A binder for the bacterial fertility inhibition FinO-like protein has to cover a chemically mixed site. Aliphatic and aromatic side chains on the target's strands sit among polar amides, with charged residues on the neighbouring loops and helix. Covering that surface displaces water, which tends to pay off for nonpolar groups and carries a cost for polar ones left without a partner.

The target sequence is: MPVVGKMEVIIKISEFPEDVKTITNNWKEFVVEADGKQITITAKPKMFNKIEQAKQQFPQWVAAINGKIGDMDEKGFSLVDASIQVFEKKPKPEAATQLAS

The starting design, a 76-residue minibinder, is: SPRIFIMSVEEARALIEEVLKDPDAMSLSHEGRRYVFASDGRVYVVEIDENGNAIVYIYAPNDPERDAIIYDLFFN

A model of the two together, with the target as the first chain:
């Protein structure tokens, strides 16, 4: 009997995905290649809008994406009902400088 | 500067679980710390001290140290 574990997967992208599809309930579906695997991501419109707004508003950004791992095959896996956080790339903060002040 | 709280591991877990009930919140673990990104922009950092208590750091959305955490986790 294998021990019970928890899996945490964060997919990071810095470019707007290609070939975004609208599927049932206006959810968005797109594919990311990460570490040689194809990750099929589905997300609610509100979550995907965070990436749309990042592309529109920021010259550089990252989207951190996690979700329920779904179907898996030799090419990769799916992340279902993804949670998405977007972070703007700001000039590198000098935390040591601020702490020293 | 963050607000810093020392509490039991059970209390910290309950706090984090409550934050993560928000579907717009997200967490990840990195180098022995748990990072939680709330929908309002707060960042929680949780680590365990030598006595087995949790130290919880709470960074406001406009705290420059929050920006440093984001940079180190995602852009470094």

All structures and effects here come from a computational model, and none has been confirmed by experiment.

At the start, the binder's second strand lays Met26 and Leu28 against the target, while its third strand supplies Arg34 and Phe37. Its second helix brings Ile70, Phe74 and Phe75 around target Phe87, and a loop presents Asp24 to target Lys46 and Lys50. Each variant is built on and compared with the parent, meaning the best design so far.

For p.Arg34Leu, the model predicts impaired binding to the target. Arg34, on the binder's third strand, forms a salt bridge with target Glu8, whereas leucine finds no lasting contact. Binder Met26 also loses its packing against target Asn66. The missing charge pair is the likeliest cause, and the parent keeps its arginine.

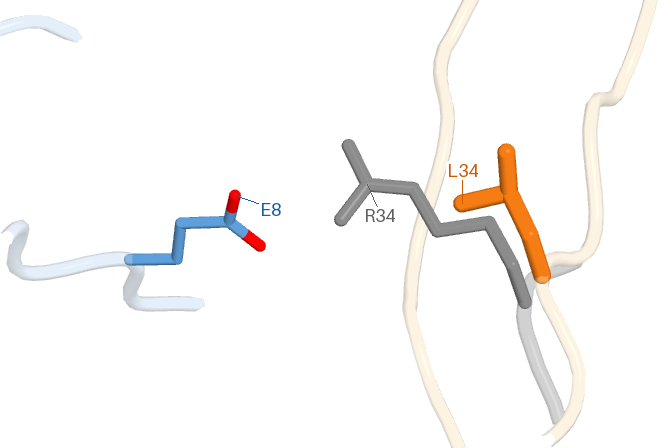
Close-up of p.Arg34Leu near target Glu8, with the old side chain in gray, the new one in orange and the target in blue. These views use one predicted model apiece and draw its polar contacts as dashes; a bond that most other predictions lack is treated as absent in the text.

The predicted effect of p.Leu28Phe on binding is an increase. This second-strand position rests against target Ile10 both before and after the change. With no new partner involved, a reasonable inference is that the larger ring covers the same nonpolar side chain more fully. This variant becomes the parent.

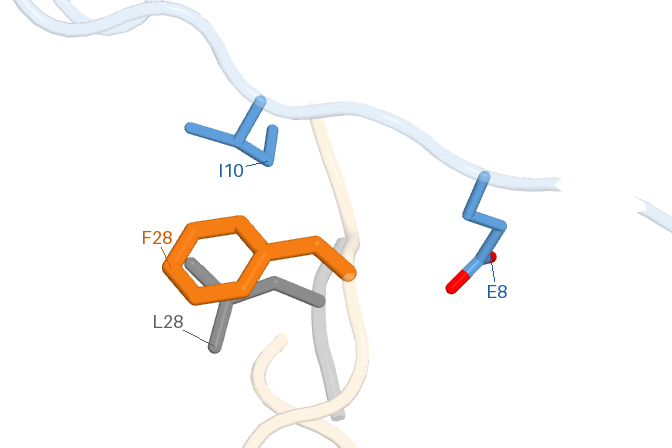
Close-up of p.Leu28Phe with target Glu8 and Ile10.

Engineered into the parent, p.Ala60Ser is expected to leave binding about where it was. Position 60 lies in a binder loop, and neither alanine nor serine steadily touches the target, so the added hydroxyl has no evident partner there. The change is not carried forward.

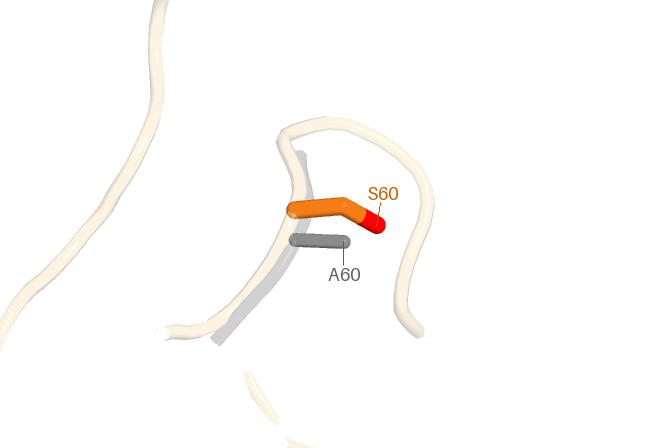
Close-up of p.Ala60Ser, with no target residue near enough to draw.

Against this target, p.Val43Ile is modelled as a probable wash. It adds a carbon to a branched side chain on the binder's fourth strand, where neither residue engages the target. The parent stays as it is.

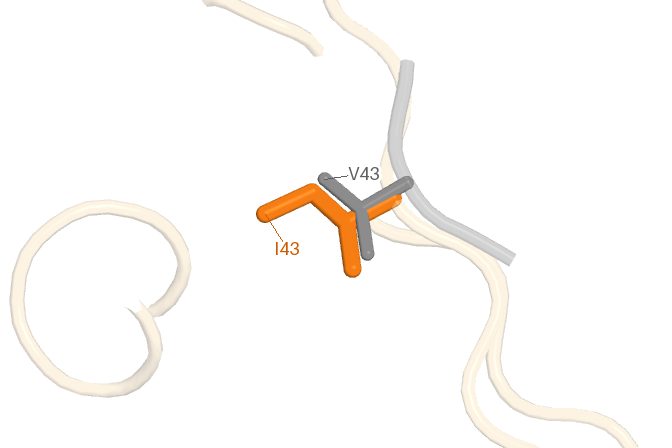
Close-up of p.Val43Ile, with no target residue in drawing range.

From what the model says, p.Phe37Leu likely has little effect on binding. In the parent, this third-strand phenylalanine leans on target Phe87. Leucine keeps that contact and adds packing and a backbone hydrogen bond with target Gln85, while the salt bridge from binder Asp67 to target Lys90 disappears. The gains and losses may cancel, and an aromatic ring seems optional here. Phe37 stays.

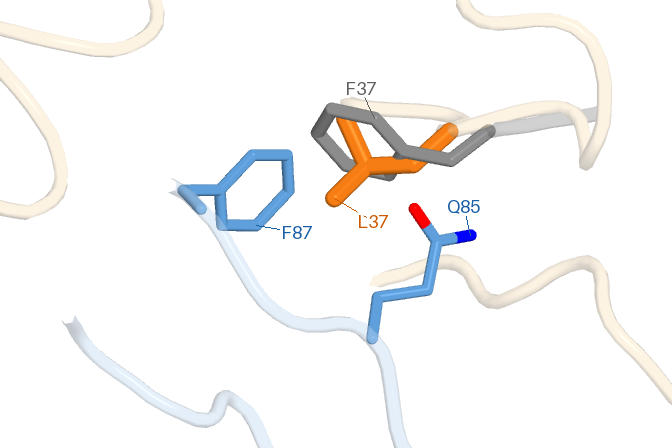
Close-up of p.Phe37Leu with target Gln85 and Phe87.

Variant p.Ala25Ile/p.Phe28Ala/p.Phe74Lys has far lower predicted affinity than the parent. Beforehand, binder Ala25 only grazes target Gln85 from its loop, Phe28 covers target Ile10, and Phe74 lies against target Lys12, Val62, Ala64 and Phe87. The variant cannot be placed on the target with confidence, so its contacts are unknown. Stripping away both rings and putting a positive charge near a target lysine could each hurt, but the blame cannot be divided. All three changes are dropped.

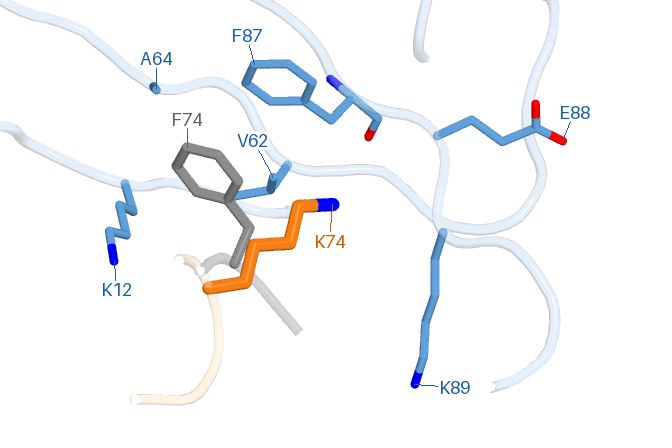
Close-up of p.Phe74Lys, with the variant laid onto the parent's pose, near target Lys12, Val62, Ala64 and Phe87.

The model's prediction for p.Asp24Ile is impaired binding. The binder's loop aspartate pairs with target Lys46 and Lys50 and makes a backbone hydrogen bond to target Gln85. Isoleucine retains the hydrogen bond and touches target Met47, but cannot form the salt bridges. Elsewhere, binder Met26 gains contact with target Ile10, binder Phe37 gains a backbone hydrogen bond to target Gln85, and binder Phe74 loses target Ala64. The additions apparently fail to repay the lost charge pairing, and Asp24 stays.

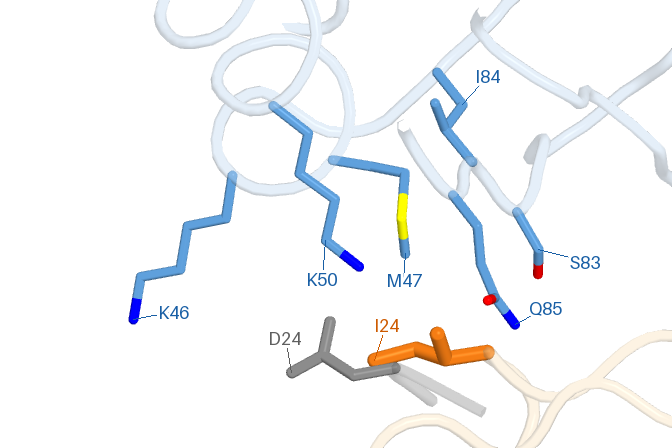
Close-up of p.Asp24Ile with target Lys46, Met47, Lys50 and Gln85.

For p.Arg34His, the computed shift in binding is a decrease. The salt bridge to target Glu8 is lost, and histidine makes no steady contact in its place. It is shorter than arginine and mostly uncharged at neutral pH. Taken with the leucine result, this suggests that the position needs reach and positive charge, so the parent is unchanged.

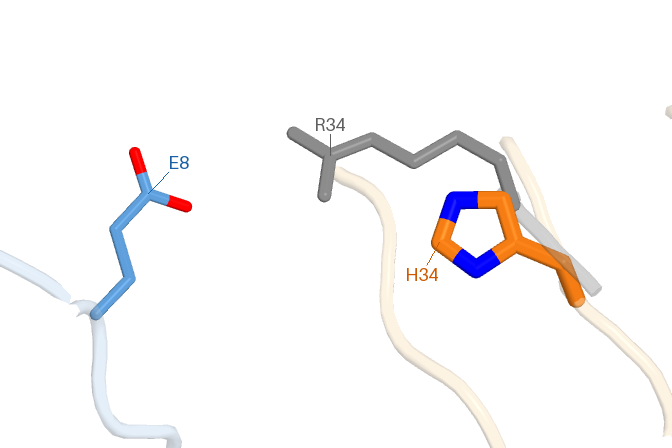
Close-up of p.Arg34His with target Glu8.

Introduced into the parent, p.Ser27Ala/p.Arg34Tyr/p.Ile70Gln is predicted to loosen binding greatly. In the parent, second-strand Ser27 makes a backbone hydrogen bond to target Asn66, Arg34 pairs with target Glu8, and Ile70 sits against target Phe87. No reliable bound arrangement emerges for the variant. Alanine could in principle keep a backbone bond, which makes the lost charge and the polar amide beside the target's ring the more natural suspects, though neither is isolated here. The set is discarded.

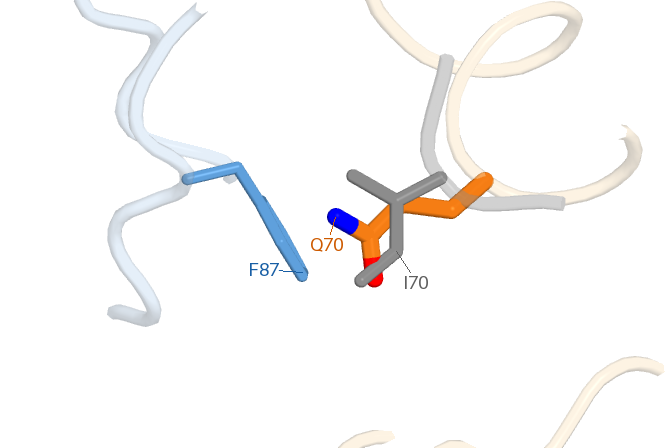
Close-up of p.Ile70Gln with target Phe87.

On its own, p.Ile70Ala is modelled as a probable impairment, and a large one. Isoleucine reaches from the binder's second helix to target Phe87, and with only a methyl group left, the model no longer settles on a trustworthy complex. Nonpolar bulk here probably supports the contact, the seating of the helix within the binder, or both. Ile70 is retained.

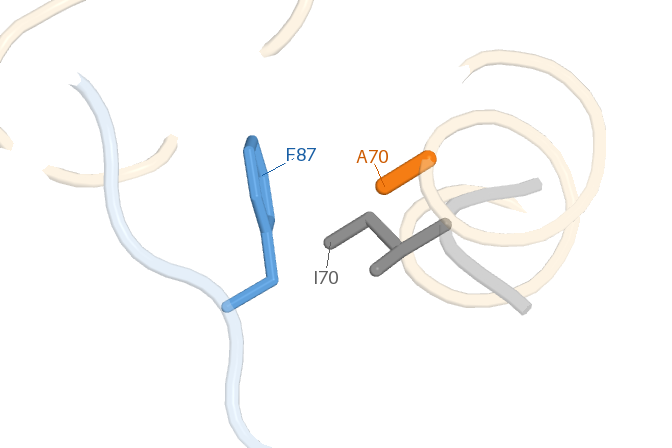
Close-up of p.Ile70Ala with target Phe87.

According to the model, p.Phe74Glu likely diminishes binding sharply. The ring on the binder's second helix spans target Lys12, Val62, Ala64 and Phe87, and glutamate trades all that packing for a salt bridge to Lys12. Neighbouring binder Phe75 also loses target Trp61, Val62 and Glu88. New contacts from binder Asp24, Asp67 and Ala68 to target Lys50, Pro93 and Ala96, respectively, do not rescue it. A charge pair seems a poor substitute for covering this nonpolar patch, and Phe74 stays.

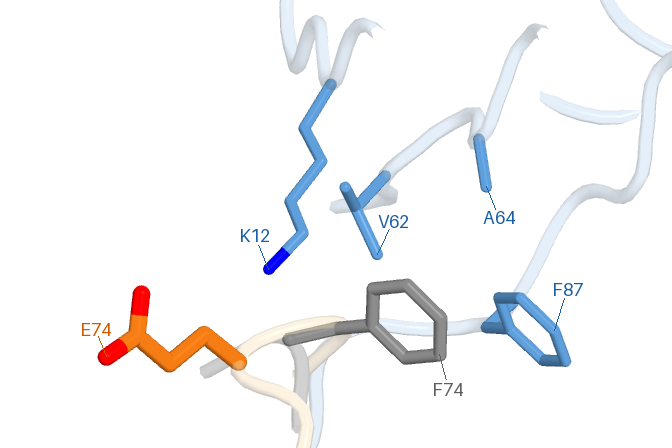
Close-up of p.Phe74Glu with target Lys12, Val62, Ala64 and Phe87.

Variant p.Asp24Trp has lower computed affinity than the parent. Tryptophan lies against target Lys46, Met47 and Lys50 and keeps the backbone hydrogen bond to target Gln85, which also gains packing from binder Phe37. The salt bridges are gone, however. As with isoleucine, nonpolar contact appears to be worth less here than a negative charge facing the lysines, and the change is dropped.

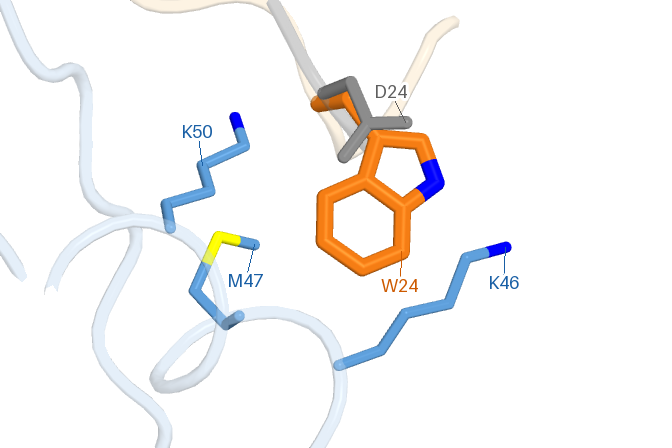
Close-up of p.Asp24Trp with target Lys46, Met47 and Lys50.

For p.Phe28Asn, the model predicts severely impaired binding. Asparagine still touches target Ile10, but offers a small polar amide where there was a broad nonpolar face. The salt bridge between binder Arg34 and target Glu8 is lost too. The order of phenylalanine, then leucine, then asparagine fits a preference for more hydrophobic surface, so a contact can persist and yet be worth much less. Phe28 remains.

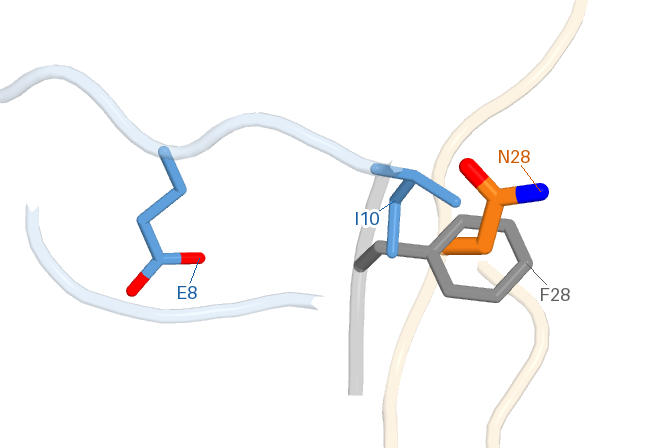
Close-up of p.Phe28Asn with target Glu8 and Ile10.

The predicted effect of p.Phe75Lys on binding is a large decrease. Near the end of the binder's second helix, Phe75 nestles against target Trp61, Val62, Phe87, Glu88 and Lys89. Lysine holds none of these contacts, and binder Met26 loses target Asn66 as well. The flexible, charged side chain presumably prefers solvent to this surface. The parent is kept.

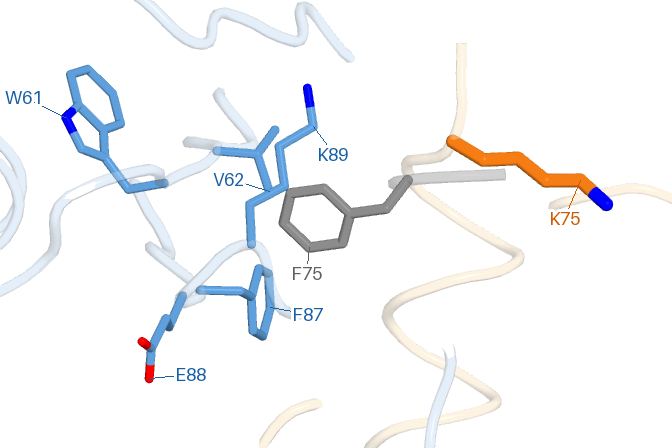
Close-up of p.Phe75Lys with target Trp61, Val62, Phe87, Glu88 and Lys89.

Built into the parent, p.Glu10Asp/p.Met26Ile/p.Arg66Val is expected to tighten binding. Binder positions 10 and 66, in the first and second helices, have no steady target contact before or after. Ile26 keeps methionine's contacts with target Ala64, Asn66, Ser83, Ile84 and Gln85 and adds target Ile65. Binder Asp24 now touches target Met47, and binder Phe37 gains a backbone hydrogen bond to target Gln85. Beta-branched isoleucine suits a strand and may steady this one, but the other changes could act through the fold or overall charge. Credit belongs to the set, and all three enter the new parent.

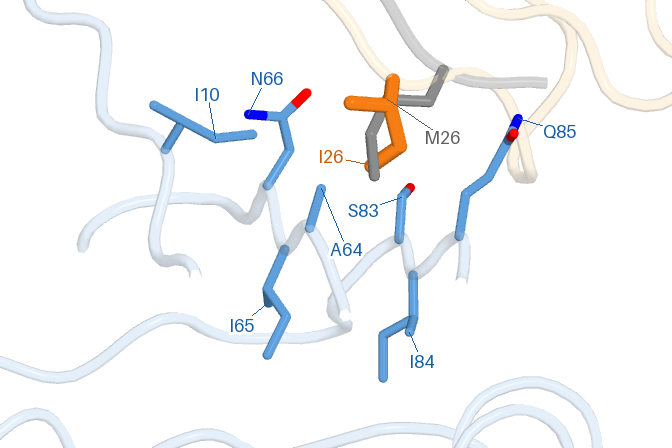
Close-up of p.Met26Ile with target Ala64, Ile65, Asn66, Ser83, Ile84 and Gln85.

Against the target, p.Phe37Tyr is computed to be a probable major impairment. Tyrosine preserves both the packing against target Phe87 and the backbone hydrogen bond to target Gln85, while binder Ile26 loses target Ser83 and Ile84. These contacts hardly explain so large a drop. Since leucine is tolerated in an earlier parent, the hydroxyl may lack room or a partner. Phe37 stays.

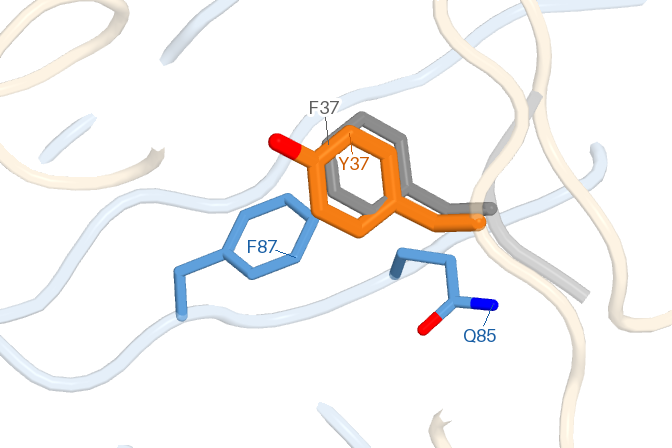
Close-up of p.Phe37Tyr with target Gln85 and Phe87.

Going by the model, p.Phe75Tyr likely diminishes binding. The ring still meets target Trp61, Val62, Glu88 and Lys89, and the residue now hydrogen-bonds to the backbone of target Val62, Phe87 and Lys89, but its packing against Phe87 is lost. The new bonds may not cover that loss plus the cost of taking a hydroxyl out of water. The setback is milder than with lysine, and the parent keeps phenylalanine.

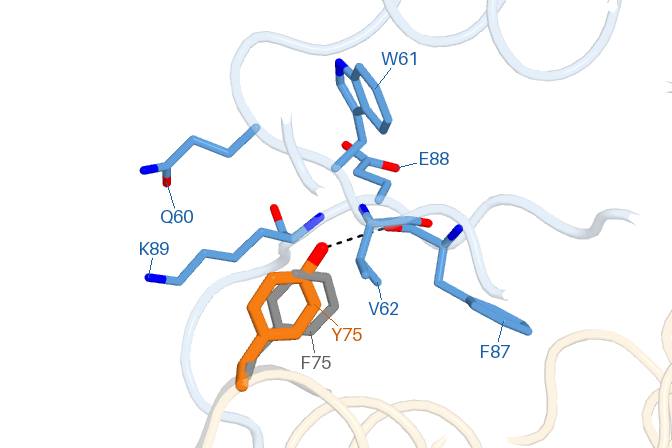
Close-up of p.Phe75Tyr with target Trp61, Val62, Phe87, Glu88 and Lys89.

Variant p.Asp22Glu has higher predicted affinity than the parent. The change lengthens an acidic side chain in a binder loop, yet neither form steadily contacts the target, and binder Ile26 loses its packing against target Ile84. The contacts leave this gain unexplained. The change is carried forward.

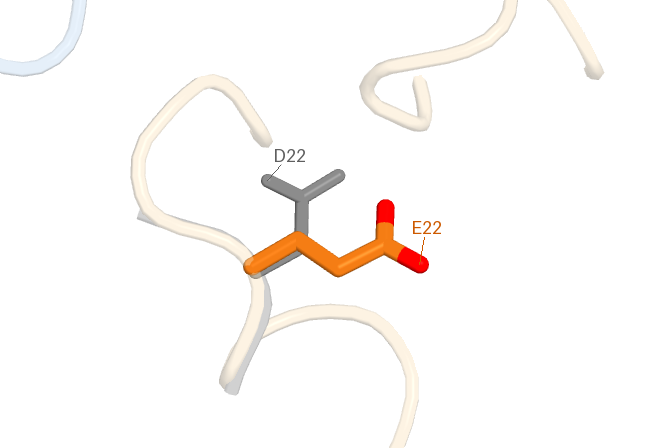
Close-up of p.Asp22Glu, with no target residue close enough to show.

The best design overall is therefore p.Glu10Asp/p.Asp22Glu/p.Met26Ile/p.Leu28Phe/p.Arg66Val, which has a confidently modelled interface and is predicted to bind far better than the start.

Its sequence is: SPRIFIMSVDEARALIEEVLKEPDAISFSHEGRRYVFASDGRVYVVEIDENGNAIVYIYAPNDPEVDAIIYDLFFN

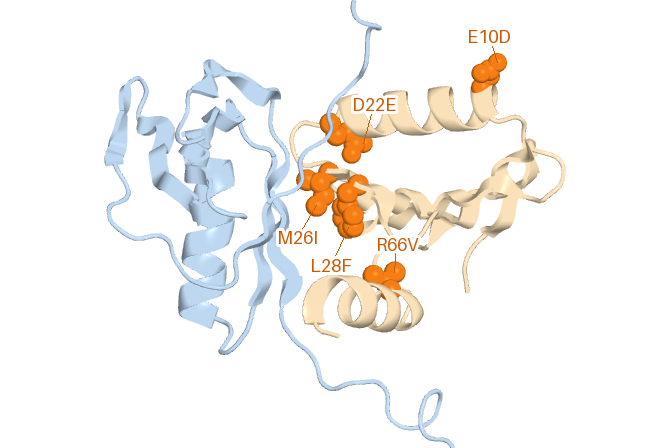
The whole final complex, with the target in pale blue, the binder in pale orange and side chains that differ from the start as orange spheres.

For this target, the predictions favor a nonpolar centre flanked by matched charges. Binder Ile70, Phe74 and Phe75 carry the contact around target Phe87, with the two rings extending over target Val62. Position 70 appears to need hydrophobic bulk, and phenylalanine is the best residue tried at 74 and 75. Binder position 37 accepts phenylalanine or leucine, and position 28 does best with phenylalanine over target Ile10. Isoleucine fits at binder position 26, although its benefit is never isolated, and glutamate is preferred to aspartate at 22 for no visible reason.

Around that centre, the predictions favor an acid at binder position 24 facing target Lys50 and an arginine at 34 reaching target Glu8, with backbone hydrogen bonds to target Asn66, Ser83 and Gln85 completing the interface. They disfavor shrinking the central hydrophobic side chains or making them polar or charged, adding a hydroxyl to the rings at binder positions 37 and 75, and giving up the charges at 24 and 34.